Substitutions in a minibinder against an Agrobacterium CdiI protein

The surface this binder covers is mostly helical, mixing aromatic, small and charged side chains, with a short loop at one edge. It belongs to a CdiI immunity protein domain-containing protein from Agrobacterium, and the binder is a helical chain of 90 residues. All structures and outcomes here are computed, and none comes from a binding measurement.

Target sequence: MSNTTIIERIKTTWYDFSVGELALTAFIDNYHRDVDAPEGLPYPLIVEAREIAHELQALVWAIKEDCVVDTLPAFRSLTAWIAKVQALRN

Starting binder: MSEEERAALQEEAADELEEIVAFLRENGIDSSGARRLRRLAKARKLSPETLSEISKGGLLEKIKEAPSPEVKRELYRKLAVLEGIIRRLQ

Predicted structure:
Amino acid sequence: MSNTTIIERIKTTWYDFSVGELALTAFIDNYHRDVDAPEGLPYPLIVEAREIAHELQALVWAIKEDCVVDTLPAFRSLTAWIAKVQALRN
Amino acid sequence: MSEEERAALQEEAADELEEIVAFLRENGIDSSGARRLRRLAKARKLSPETLSEISKGGLLEKIKEAPSPEVKRELYRKLAVLEGIIRRLQ
Repeated sequence: MSNTTIIERIKTTWYDFSVGELALTAFIDNYHRDVDAPEGLPYPLIVEAREIAHELQALVWAIKEDCVVDTLPAFRSLTAWIAKVQALRN
Repeated sequence: MSEEERAALQEEAADELEEIVAFLRENGIDSSGARRLRRLAKARKLSPETLSEISKGGLLEKIKEAPSPEVKRELYRKLAVLEGIIRRLQ
């Protein structure tokens, strides 16, 4: 599976979450699956993606328990990550 | 996944659980559940089924006893890292 296909799946699930068609927990599950694919990304980008996914998961639990949290840093990290992987273009 | 790769993940989980146990003790939170998970990791017996012990009445419930929101958020981060490692065990 090409990196372009992985990136497009991540962008699609991100869009679906953004418009309310996909729960954040489902996005996290898909993101884990996509970044851990055997034909996947360079290892440093996989490590960064796991860190982002961990942060998103912690936000899910904190929000569920009514903790005050700022979601913007995690989503900014995700946007920057997508730009990095798109720059790899073969 | 090779047996060597699986063993490395179990060691990684045990290391994270060591940090979780220490952090729980520093903050006066019952660490017995985390210590049980650490024993499983050291025996190389952690599995994806262990995720339910994190979420369902297990370690996440103990986090509610944290003395401050900052401690809660750090525990959520540590548990999210642990969950990510367990997700990678097939």

The binder's fourth helix runs from the target's C67–V69 loop, past W61 and H54, to D29, H32 and R50. Its third helix reaches target W61 and E65. Each step makes two substitutions in the binder and is compared with the baseline, the best design so far.

What happens with R77→Y and R88→K? The design is predicted to bind far worse. Both sit on the fourth helix, where R77 only grazes target A58 and R88 lies against the similarly charged target R50. The variant has no reliable placement on the target, and neither substitution can be blamed alone.

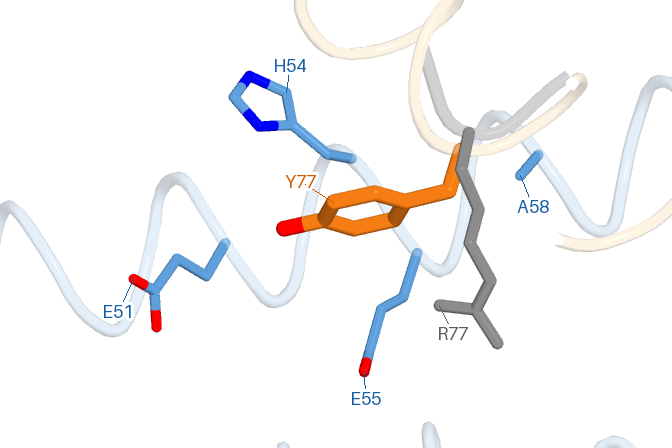
R77→Y is shown with target E51, H54, E55 and A58, the old side chain in gray, the new one in orange and target residues in blue. These views use one predicted model apiece and draw its polar contacts as dashes; a bond that most other predictions lack is treated as absent in the text.

How do I54→L and R77→D fare? They underperform in silico. On the third helix, L54 loses isoleucine's faint touch on target W61, while D77 still brushes target A58. Reversing the charge at 77 may matter, since acidic target E55 is nearby.

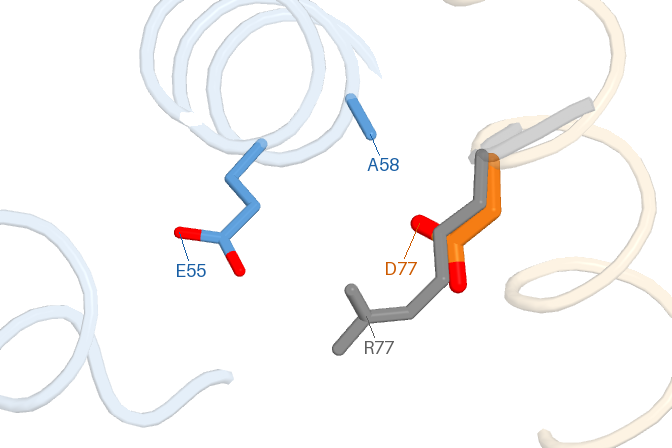
R77→D is shown with target E55 and A58.

What about R73→I with R77→L? The modelled interface deteriorates sharply, leaving no dependable pose. In the baseline, R73 hydrogen-bonds to the backbone of target V68 and rests on target V69. An isoleucine side chain cannot donate that bond, which may contribute.

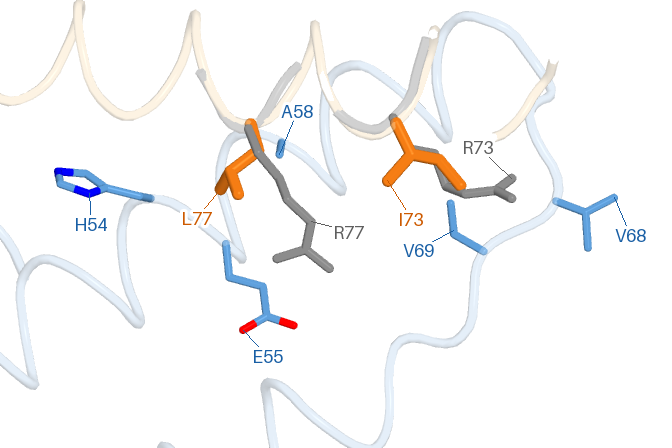
R73→I and R77→L, laid onto the earlier pose, appear with target H54, E55, A58, V68 and V69.

Where do L60→Y and R73→K lead? The pair is far inferior by the score, and its placement is uncertain. L60, on the third helix, normally lies against target W61, where tyrosine may fit poorly. Lysine keeps the charge at 73 but may not reproduce arginine's bond to the target loop.

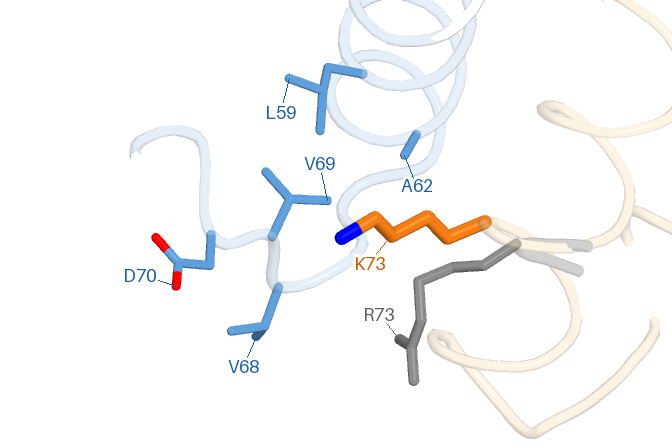
R73→K is shown with target L59, A62, V68, V69 and D70.

What comes of L60→V and R88→M? These are expected to hurt greatly. Valine may be too short to cover target W61 as leucine does. Methionine removes the positive charge beside target R50, but any benefit is hidden in a variant that finds no convincing pose.

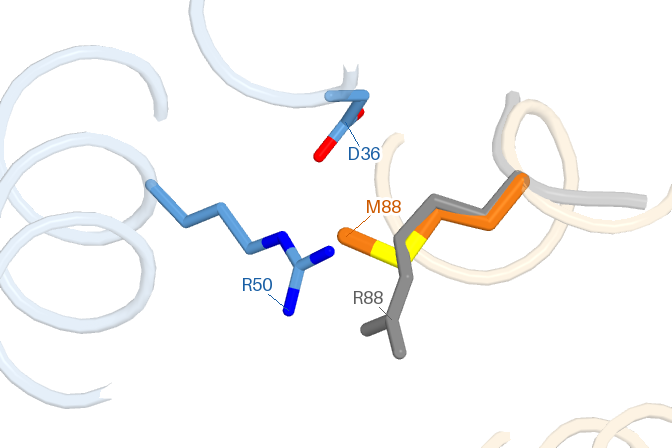
R88→M, laid onto the earlier pose, appears with target D36 and R50.

How does the binder respond to Y76→H and V81→S? Predicted binding is much worse, with no trustworthy pose. Midway along the fourth helix, Y76 spans target A58, W61 and A62, and V81 meets target H54. Both replacements are smaller and more polar, so they plausibly cover these surfaces less well.

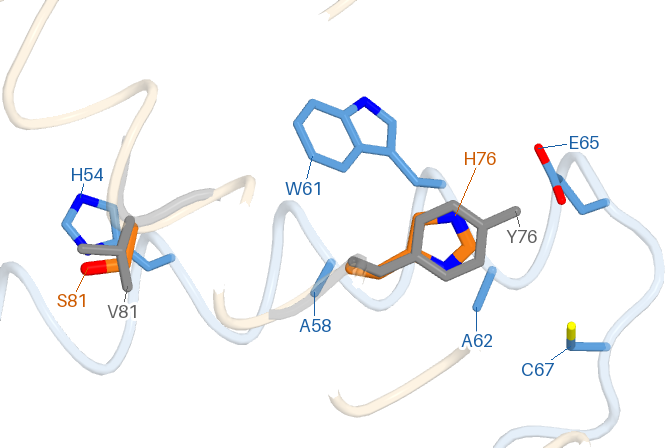
Y76→H and V81→S are shown with target H54, A58, W61, A62, E65 and C67.

What is the effect of E83→A and R87→T? The variant underperforms by a wide margin in silico and cannot be placed reliably. Toward the end of the fourth helix, E83 lies along target Q57 and W61, while R87 forms a salt bridge with target D29 and leans on target H32. The short replacements probably lack the reach, and threonine has no charge for the bridge.

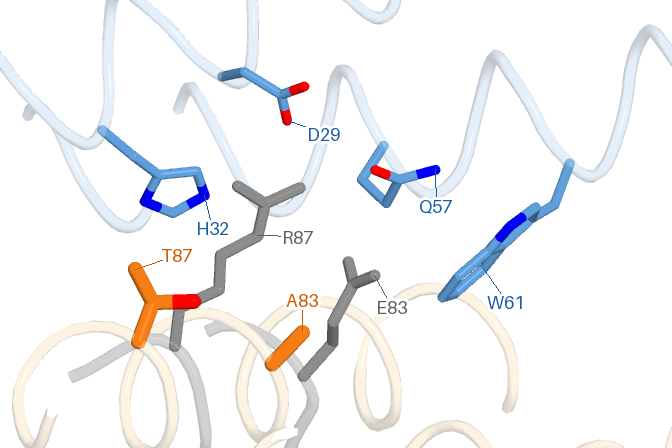
R87→T and E83→A, laid onto the earlier pose, appear with target D29, H32, Q57 and W61.

And V81→A with R87→E? This design is predicted to bind much worse, and its pose is in doubt. Alanine offers target H54 less surface than valine, and glutamate would put a negative charge opposite target D29. Either could explain the loss.

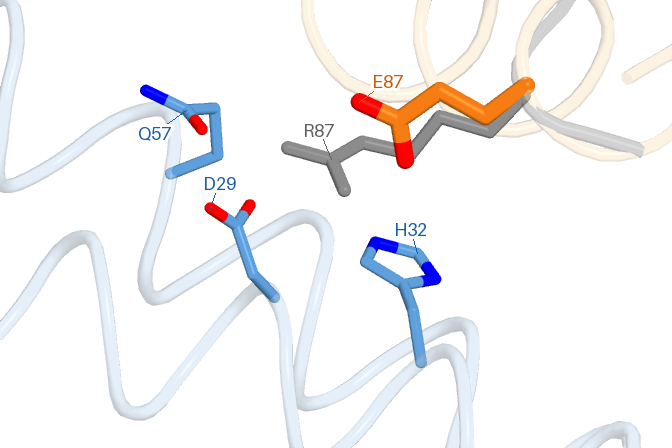
R87→E, laid onto the earlier pose, appears with target D29, H32 and Q57.

What follows from R77→V and R87→K? The modelled interface deteriorates severely, without a settled pose. Lysine could in principle pair with target D29, but lacks arginine's flat guanidinium group to lay against target H32. Valine, which favors helices less than arginine, could also be responsible at 77.

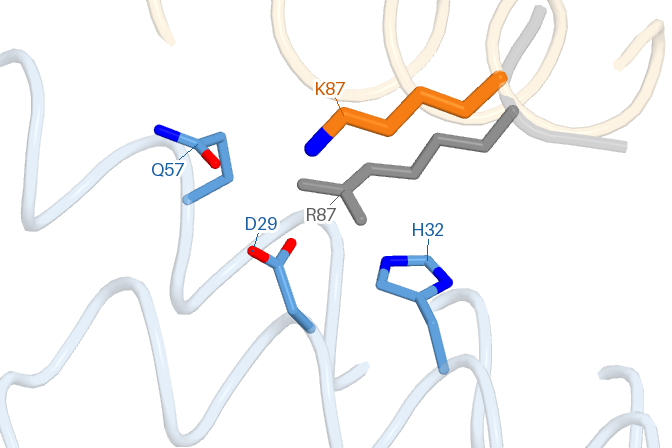
R87→K is shown with target D29, H32 and Q57.

How do L79→A and R88→A compare? They are about level with the baseline by the score. On the fourth helix, A79 still contacts target W61, A88 only skims target D36 and R50, and binder R73 gains a contact with target C67. Relief of repulsion from R50 may offset lost packing, or both positions may simply be tolerant. The starting design remains the baseline.

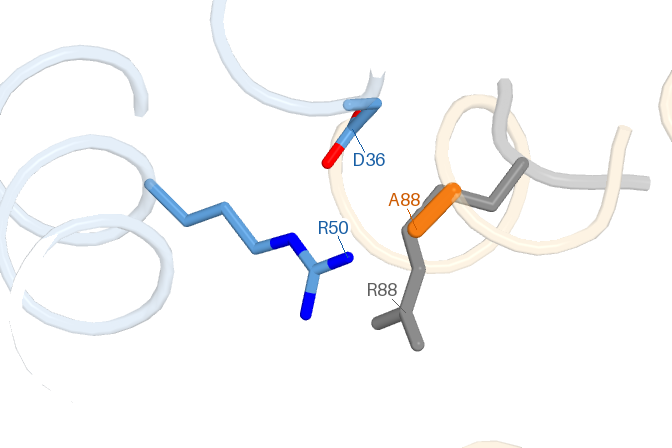
R88→A is shown with target D36 and R50.

What do I54→Y and G84→Q do? They are expected to hurt badly, and no credible pose emerges. Binder I54 sits at the fringe of target W61, and G84, on the fourth helix, just meets target H32 and H54. Larger side chains may crowd either spot, especially where glycine allows the helix a close approach.

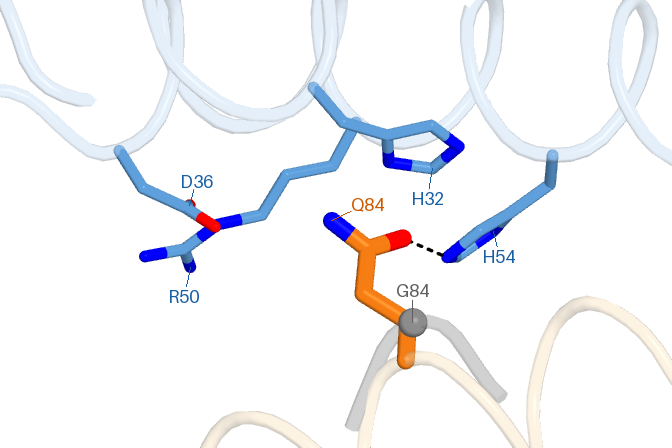
G84→Q is shown with target H32, D36, R50 and H54.

What results from R38→L and P69→Q? The design is predicted to bind far better. P69, near the start of the fourth helix, has no lasting target contact, whereas Q69 settles against target C67 and V68 and hydrogen-bonds to the V68 backbone. Glutamine's amide suits an exposed loop backbone. Binder I54 also gains firmer contact with target W61. Position 38, on the second helix, has no steady target contact before or after, so Q69 is the likelier cause, though it is not tested alone. Both substitutions enter the baseline.

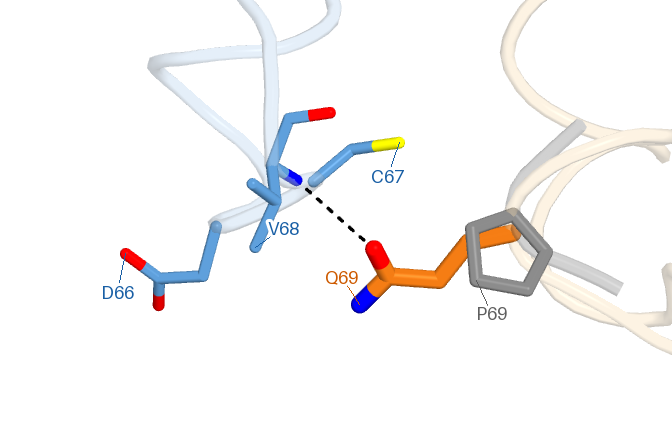
P69→Q is shown with target D66, C67 and V68.

How does this baseline take E83→D and R87→Q? The variant is far inferior by the score. The shorter D83 keeps target W61 but loses Q57. Neutral Q87 gives up the salt bridge to target D29 and scarcely reaches target H32. These losses suggest that length and charge matter at this end of the helix.

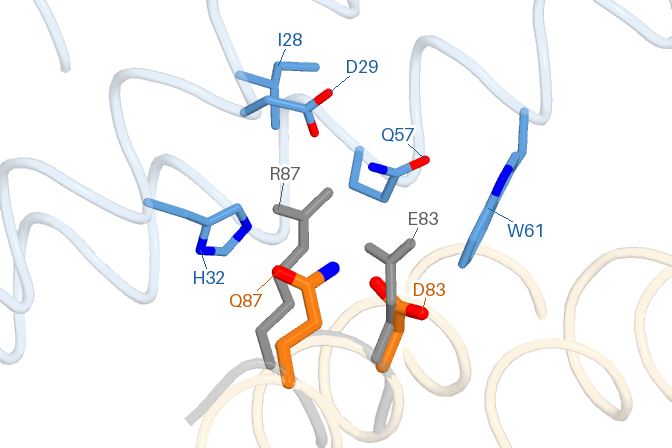
R87→Q and E83→D are shown with target I28, D29, H32, Q57 and W61.

What happens with R73→F and Y76→F? The modelled interface deteriorates greatly, and the pose becomes unreliable. The F73 ring cannot supply arginine's hydrogen bond to target V68. F76 keeps the ring that lies on target A58, W61, A62 and, in this baseline, E65, but lacks the hydroxyl. Their separate costs are unknown.

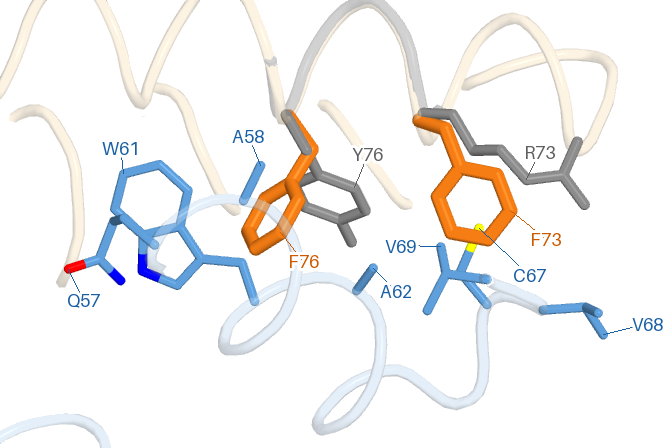
Y76→F and R73→F, laid onto the earlier pose, appear with target Q57, A58, W61, A62, C67, V68 and V69.

How about V81→T and R88→E? Together they underperform heavily in silico, with no secure placement. Threonine resembles valine in shape but brings a hydroxyl to the contact with target H54. Glutamate might attract target R50, yet acidic target D36 is also close, so the charge reversal need not be favorable.

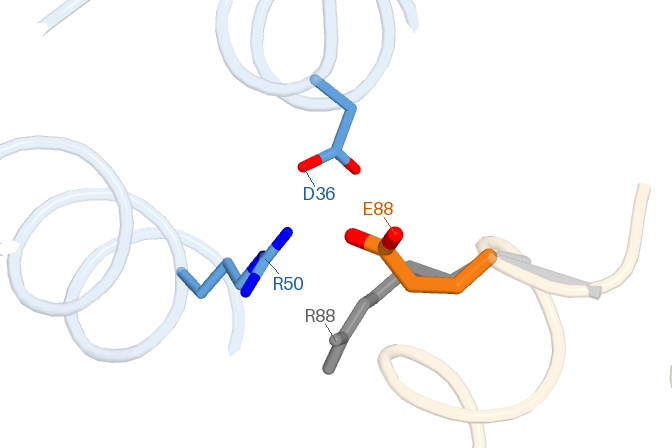
R88→E, laid onto the earlier pose, appears with target D36 and R50.

What do L51→D and K56→I bring? The design is predicted to bind better. Neither third-helix position has a steady target contact beforehand, and D51 still has none. I56, however, now rests on target W61, while binder I54 loses its contact there. A hydrophobic side chain suits the tryptophan ring and probably explains the gain, although D51 may contribute indirectly. Both substitutions are kept.

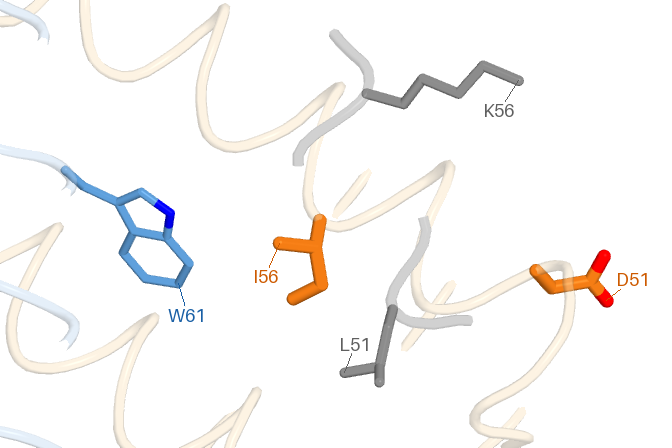
K56→I and L51→D are shown with target W61, the old binder laid onto the new pose.

The best design overall thus carries R38→L, L51→D, K56→I and P69→Q. It is predicted to bind far better than the start, and its interface is modelled with confidence.

Final binder: MSEEERAALQEEAADELEEIVAFLRENGIDSSGARRLLRLAKARKLSPETDSEISIGGLLEKIKEAPSQEVKRELYRKLAVLEGIIRRLQ

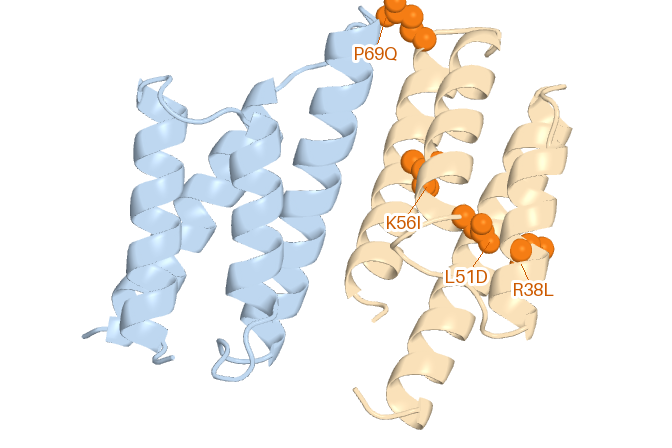
The final complex shows the target in pale blue, the binder in pale orange and the side chains that differ from the start as orange spheres.

The predictions favor a binder that surrounds target W61 and holds both ends of the site. Around W61, that means aliphatic I56 and L60, aromatic Y76 and the long side chain of E83, with K64 pairing with target E65. Small A80 and nonpolar V81 face target H54. At the loop end, the models favor the hydrogen-bond donors Q69 and R73 against the backbone of target V68. At the other end, they favor R87 reaching target D29 and H32.

Binder positions 79 and 88 accept alanine together, with no clear predicted gain. Because substitutions always come in pairs, the cautions are provisional: avoid replacing R73, R77 or R87, altering L60 or Y76, shortening E83, making V81 smaller or polar, or adding bulk at 54 and 84.